The target is a DUF3906 family protein from Bacillales.

Target sequence: MYLYRLEVECDKGKLVVITAAEDEEKAFSAVDEHVERHFLTMPDIREVTLLEKKRISPGTAYVIET

Starting nanobody, numbered sequentially along the chain: QVQLVESGGGLVQAGGSLRLSCVVSGSISGYNATGWYRQAPGKQRELVAAIRNSGTKLYVDSVKGRFTISKDNAKKTVYLQMNSLKPEDTADYFCNLGNEYDDENSVWGQGTQVTVSS

Folding the sequences together gives this model.
């Protein structure tokens, strides 16, 4: 089980998705589901890049500068 | 029935380029993505890049900016352009036709070897 950080390029702009998943395929699948739910419309997702993964345990985290 | 045939592998110097091709024969009904995986000796097979039927491109970080996935629907072919190759990219590369919502129904090619020498 890993905590993934992904970057999404779509017509709404760039997004960061963080998801727990067992592998990269499942991490990519989670992106579609949650991006669609977030906007309540079907954005045009052009590219998804898996940026990092960490083995998950209590305290696993990513720091994101904004 | 669906079959996948990979080509384009070979031996290349570090910093070089290769283009892999995956030709799909048969119906792709029930599948939503075509991807490239690689397996180095003694390691598990890992995803490298994929392209959905929608055209969405998926990458892992280690190849982002160096590898480009694309497709030609008329030729039923998916390409992986590999630039700035590193010895760490040495592996068997496999094309996969899959469904992101059904892990049990995927089709694999036989693979094409990529060897990057330093």

Every structure and binding outcome here is a computational prediction, and none comes from an assay.

## Arg52Tyr

According to the prediction, Arg52Tyr makes the binder no better or worse at holding the target. In CDR2, Arg52 forms a salt bridge with the target's Asp32 and a hydrogen bond to the backbone of its Phe28. Tyrosine gives up both and packs against Phe28, which gains contact with binder Thr56 but loses Leu47 and Leu58. The new packing may offset the losses. The starting design remains the baseline.

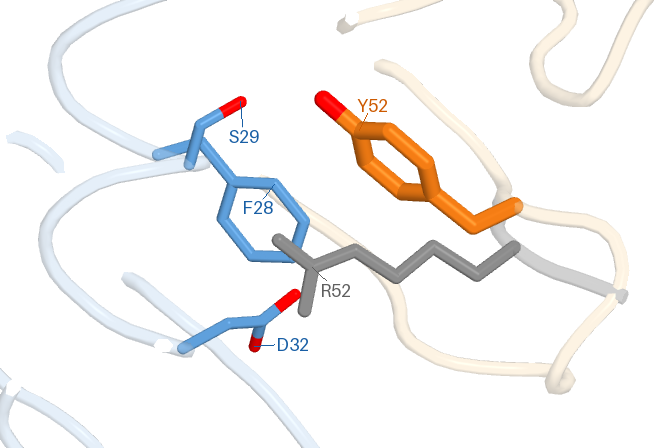
Arg52Tyr near target Phe28, Ser29 and Asp32, with the old side chain in gray, the new one in orange and target residues in blue. Only one of the repeated predictions is pictured each time, with dashes for its possible hydrogen bonds; a bond that most other predictions lack is treated as absent in the text.

## Leu58Met

Leu58Met is worth a look because it leaves predicted binding where it is. This CDR2 leucine rests against the target's Phe28 and Val48, and methionine does the same. A flexible hydrophobic side chain of similar size seems to serve equally well, and the baseline keeps leucine.

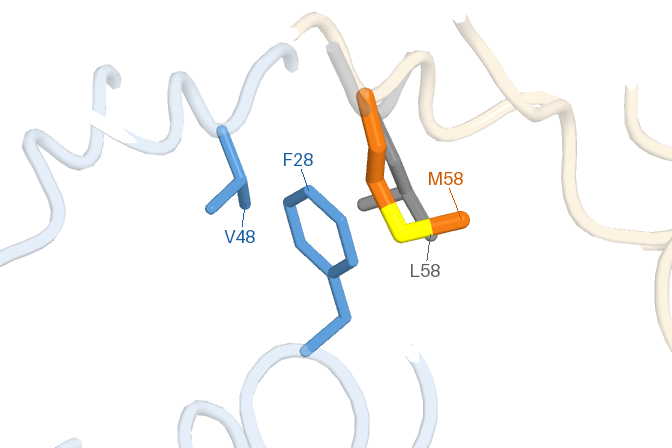
Leu58Met beside target Phe28 and Val48.

## Lys57Arg

With Lys57Arg, predicted binding improves over the baseline. The backbone of this CDR2 residue hydrogen-bonds to the backbone of target Arg46 and Val48, as neighboring strands do in a sheet. Arginine preserves that pairing and adds a salt bridge to target Glu47, probably helped by its longer reach and broad charged tip. This mutant becomes the baseline.

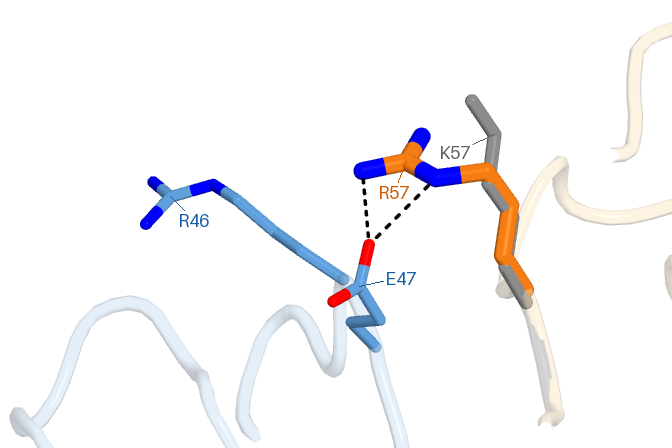
Lys57Arg beside target Arg46 and Glu47.

## Gly55Pro

In the computational screen, Gly55Pro is predicted to weaken binding sharply. Gly55 in CDR2 only grazes the target's Arg46, and the mutant yields no reliable model of the complex. Glycine allows backbone angles that proline cannot adopt, so the mutation may distort the turn leading into the paired strand. Glycine stays.

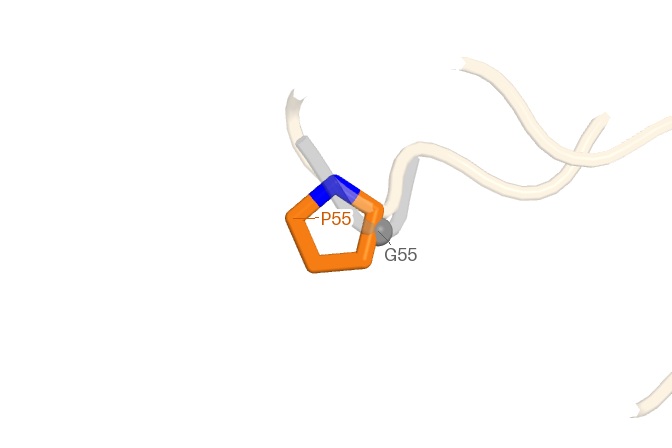
Close-up of Gly55Pro, with no target residue near enough to be drawn.

## Thr56Asn+Arg57Glu+Tyr59Phe

The affinity prediction for Thr56Asn+Arg57Glu+Tyr59Phe is a steep decline from the baseline. In the baseline's CDR2, Thr56 packs on target Ile45 and hydrogen-bonds to its backbone, Arg57 pairs with the charge of target Glu47, and Tyr59 lies against that same glutamate. The mutant cannot be placed with confidence. Glu57 could repel Glu47, but the three effects cannot be separated, and none of the mutations is kept.

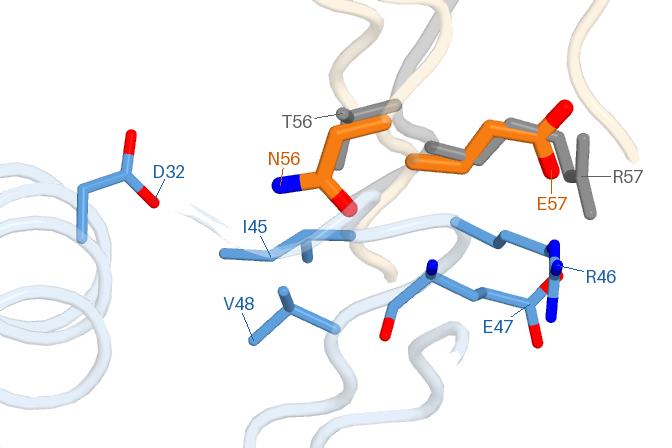
Thr56Asn and Arg57Glu laid onto the earlier design's pose, near target Asp32, Ile45, Arg46, Glu47 and Val48.

## Arg52His

Upon Arg52His, the complex is predicted to form less readily. No dependable pose shows what replaces arginine's bonds to target Asp32 and Phe28. Histidine is shorter and mostly uncharged, so it may lose the salt bridge without supplying the compensating packing of tyrosine's larger ring. The baseline is unchanged.

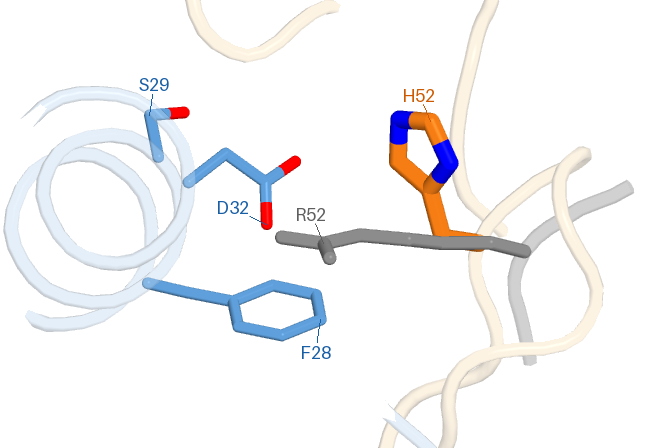
Arg52His near target Phe28, Ser29 and Asp32.

## Thr56Leu

According to the prediction, Thr56Leu makes the binder much worse at holding the target. Threonine offers both packing and a hydrogen bond at target Ile45, whereas leucine is bulkier and has no hydroxyl. The mutant's placement is uncertain, so the cause is an inference: this site probably needs a small polar side chain. Thr56 is retained.

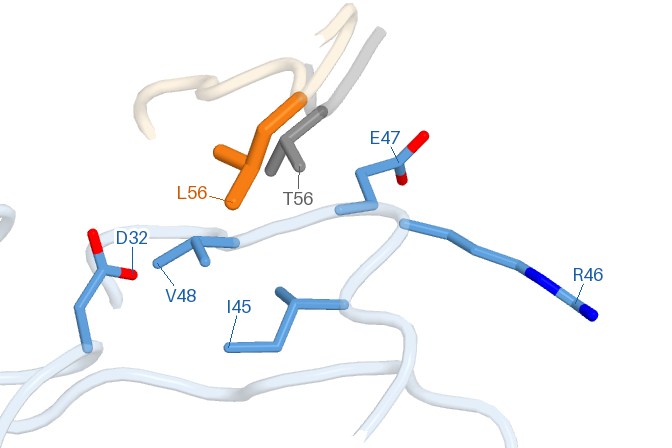
Thr56Leu near target Asp32, Ile45, Arg46, Glu47 and Val48.

## Arg52Trp+Thr56Arg+Tyr59His

Arg52Trp+Thr56Arg+Tyr59His merits a look because it severely impairs predicted binding. It alters the CDR2 residues that meet target Asp32, Ile45 and Glu47, and no trustworthy complex emerges. A long arginine at 56 may fit as poorly as leucine seems to, though either other mutation could contribute. The baseline stands.

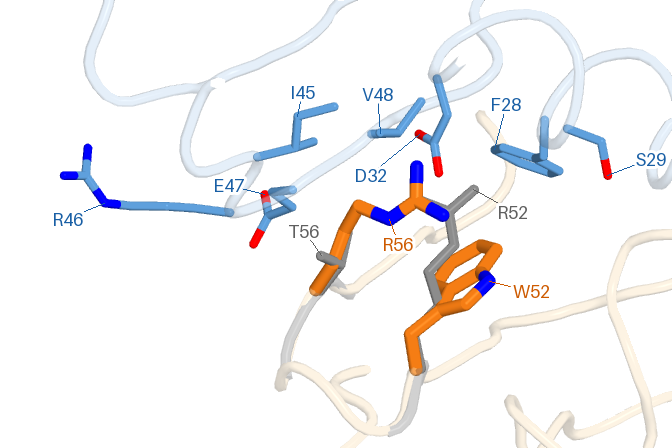
Thr56Arg and Arg52Trp laid onto the earlier design's pose, near target Phe28, Asp32, Ile45 and Glu47.

## Tyr59Ile

With Tyr59Ile, modelled binding improves on the baseline. Isoleucine keeps the backbone hydrogen bonds to target Val48 and Leu50 and packs against Thr49 as well as Glu47. Its branched side chain favors a strand conformation, which may suit this pairing.

Elsewhere, binder Arg52 and Thr56 settle against target Phe28, and framework Lys64 gains a salt bridge to target Glu7. Framework Tyr37 and Leu47 lose their packing on target Glu25 and Phe28, respectively. Ile59 joins Arg57 in the baseline.

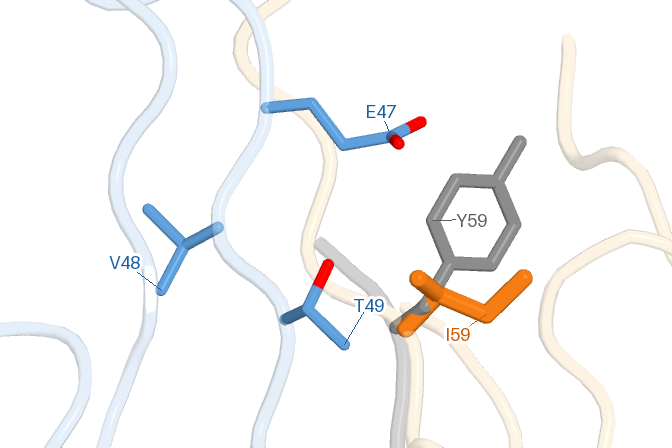
Tyr59Ile beside target Glu47, Val48 and Thr49.

## Leu58Tyr

The screen predicts that Leu58Tyr greatly weakens binding. Tyrosine still packs on target Phe28 and Val48 and even adds a hydrogen bond to Asp32. However, binder Arg52 and Thr56 lose their contacts with Phe28, although Leu47 regains one, and binder Glu100 comes close to the like-charged Asp32. The rigid ring seems to disturb its neighbors in a space that accommodates leucine or methionine, so a new hydrogen bond is no guarantee of progress. Leu58 stays.

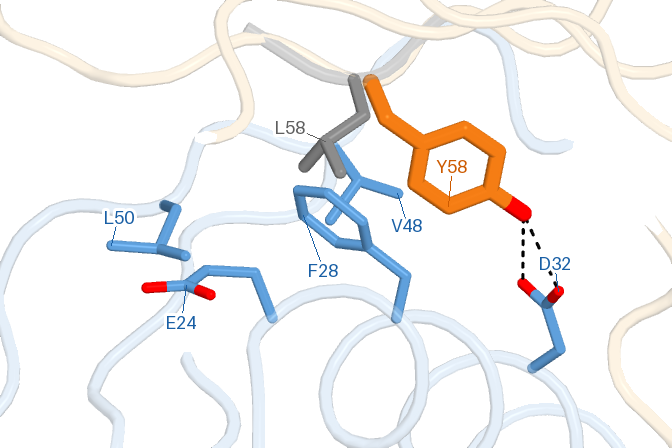
Leu58Tyr among target Glu24, Phe28, Asp32, Val48 and Leu50.

## Arg52Tyr+Arg57Ala+Ile59Asn

For Arg52Tyr+Arg57Ala+Ile59Asn, computed affinity falls far below the baseline. The mutations remove the charges that pair with target Asp32 and Glu47 and make the side chain against Thr49 polar, leaving no convincing pose. Arg52Tyr alone was neutral in the starting design, which casts suspicion on the other two without isolating either. All three are dropped.

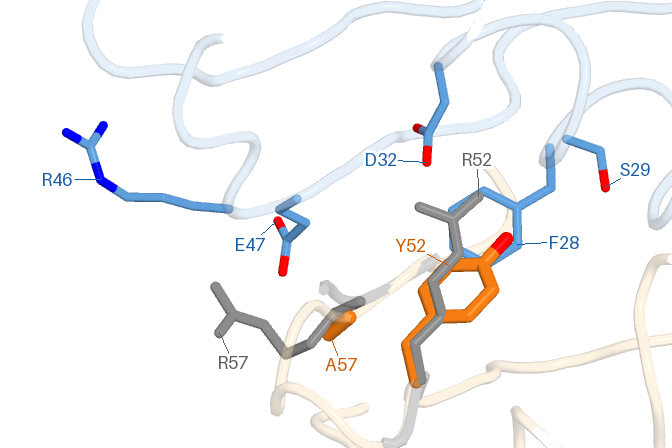
Arg52Tyr and Arg57Ala laid onto the earlier design's pose, near target Phe28, Asp32, Arg46 and Glu47.

## Tyr101Phe

Upon Tyr101Phe, the modelled complex forms less readily. This CDR3 residue packs against target Ser29 with or without its hydroxyl, so the contacts do not explain the decline. The baseline keeps tyrosine.

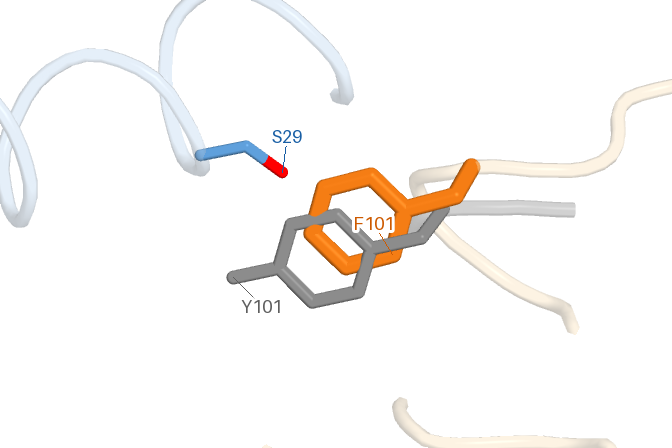
Tyr101Phe beside target Ser29.

## Arg57Val

According to the prediction, Arg57Val loosens the binder's hold on the target. Valine maintains the backbone pairing with target Arg46 and Val48 and still packs on Glu47, but it cannot form the salt bridge. Together with the gain from Lys57Arg, this suggests that the position needs a positive charge that actually reaches Glu47. Arg57 remains.

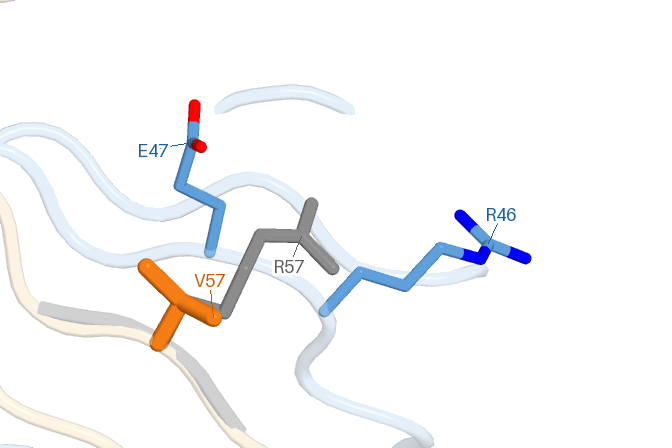
Arg57Val beside target Arg46 and Glu47.

## Gly98Tyr

Gly98Tyr deserves a look because it improves predicted binding. Gly98 in CDR3 has no lasting contact with the target, whereas tyrosine packs against Glu25 on the target's helix. Binder Tyr37 recovers its packing on Glu25, and binder Glu100 trades a hydrogen bond to target Ser29 for packing. The ring probably fills unused space along the glutamate's nonpolar stem. Tyr98 enters the baseline.

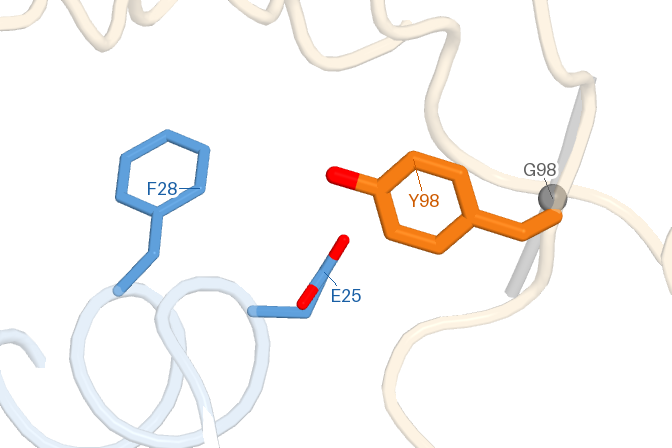
Gly98Tyr near target Glu25 and Phe28.

## Arg52Lys+Arg57Leu+Ile59Tyr

With Arg52Lys+Arg57Leu+Ile59Tyr, predicted binding deteriorates relative to the baseline. Lys52 keeps the salt bridge to target Asp32 and the packing on Phe28, but loses the hydrogen bond to that residue's backbone. Leu57 lets go of target Glu47, and Tyr59 does not pack on Thr49. Binder Tyr98 also slips off target Glu25, while Glu100 nears Asp32. The changes at 57 and 59 undo earlier gains and are the likelier causes. The baseline carries on.

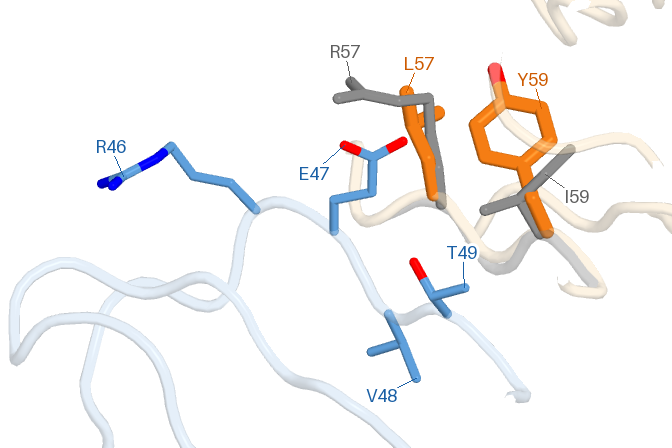
Ile59Tyr and Arg57Leu beside target Arg46, Glu47, Val48 and Thr49.

## Ala33Val+Arg52Lys+Asp103Thr

In the screen, Ala33Val+Arg52Lys+Asp103Thr is predicted to strengthen binding. In CDR1, Val33 just brushes target Phe28, where alanine made no steady contact. Lys52 again holds Asp32 and packs on Phe28 without arginine's backbone hydrogen bond. In CDR3, Thr103 exchanges aspartate's salt bridge with target Lys26 for a hydrogen bond and adds packing on Glu25.

Binder Glu100 gains a backbone hydrogen bond with target Ser29 but sits near Asp32, while binder Leu47 and Leu58 lose contact with target Glu24 and Val48, respectively. Removing a negative charge near Glu25 may help, though no single mutation can be credited. All three are carried forward.

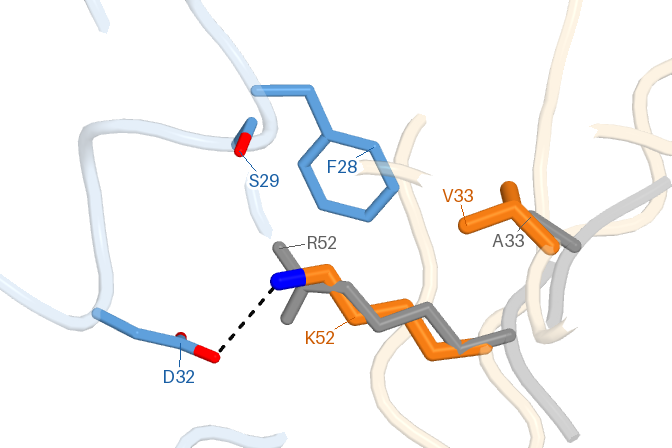
Arg52Lys and Ala33Val near target Phe28, Ser29 and Asp32.

## Tyr101Arg

The affinity prediction for Tyr101Arg shows no real departure from the baseline. In this background Tyr101 only skims target Ser29, and arginine makes no persistent contact, so there seems to be little to lose. Why phenylalanine fared worse in an earlier background remains unclear. The baseline is kept.

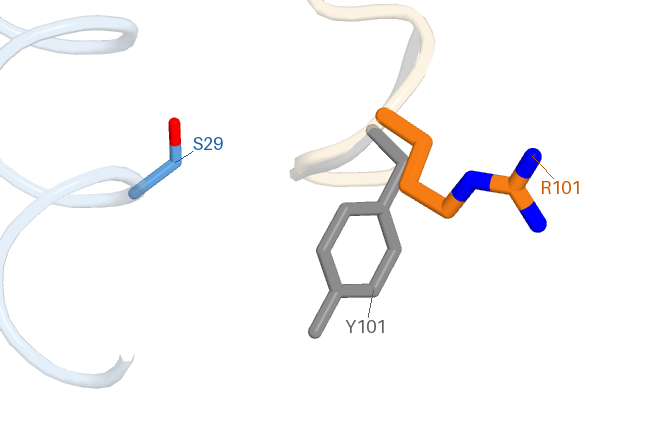
Tyr101Arg near target Ser29.

## What the target favors

The best design carries Ala33Val+Arg52Lys+Lys57Arg+Tyr59Ile+Gly98Tyr+Asp103Thr. It is predicted to bind far better than the starting nanobody, with a confidently modelled interface.

Final sequence: QVQLVESGGGLVQAGGSLRLSCVVSGSISGYNVTGWYRQAPGKQRELVAAIKNSGTRLIVDSVKGRFTISKDNAKKTVYLQMNSLKPEDTADYFCNLYNEYDTENSVWGQGTQVTVSS

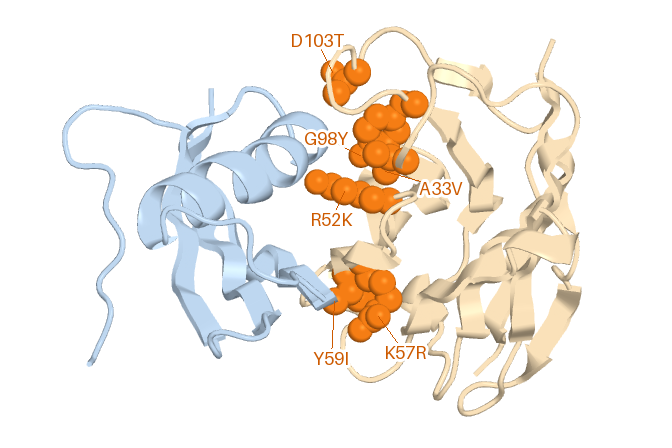
The final complex, with the target in pale blue, the binder in pale orange and the side chains that differ from the start as orange spheres.

The predictions favor a binder that pairs with the target's strand from Arg46 to Leu50, using the backbone of positions 57, 59 and 61. Along this stretch they favor arginine at 57 for target Glu47 and a branched hydrophobic isoleucine at 59 against Glu47 and Thr49. Framework Lys64 adds salt bridges to target Glu7 and Glu9, although it was never varied.

On the helix, target Phe28 is the center of packing, met by binder positions 50, 52, 56 and 58. The models prefer a small threonine at 56, leucine or methionine at 58, and arginine or lysine at 52 for target Asp32, with tyrosine also tolerated there in the starting design. Target Glu25 is covered by binder Tyr37, Tyr98 and Thr103, and the aromatic ring at 98 brings a predicted gain by itself.

The predictions argue against proline at 55, bulk at 56, tyrosine at 58, histidine at 52, phenylalanine at 101 and any loss of the positive charge at 57.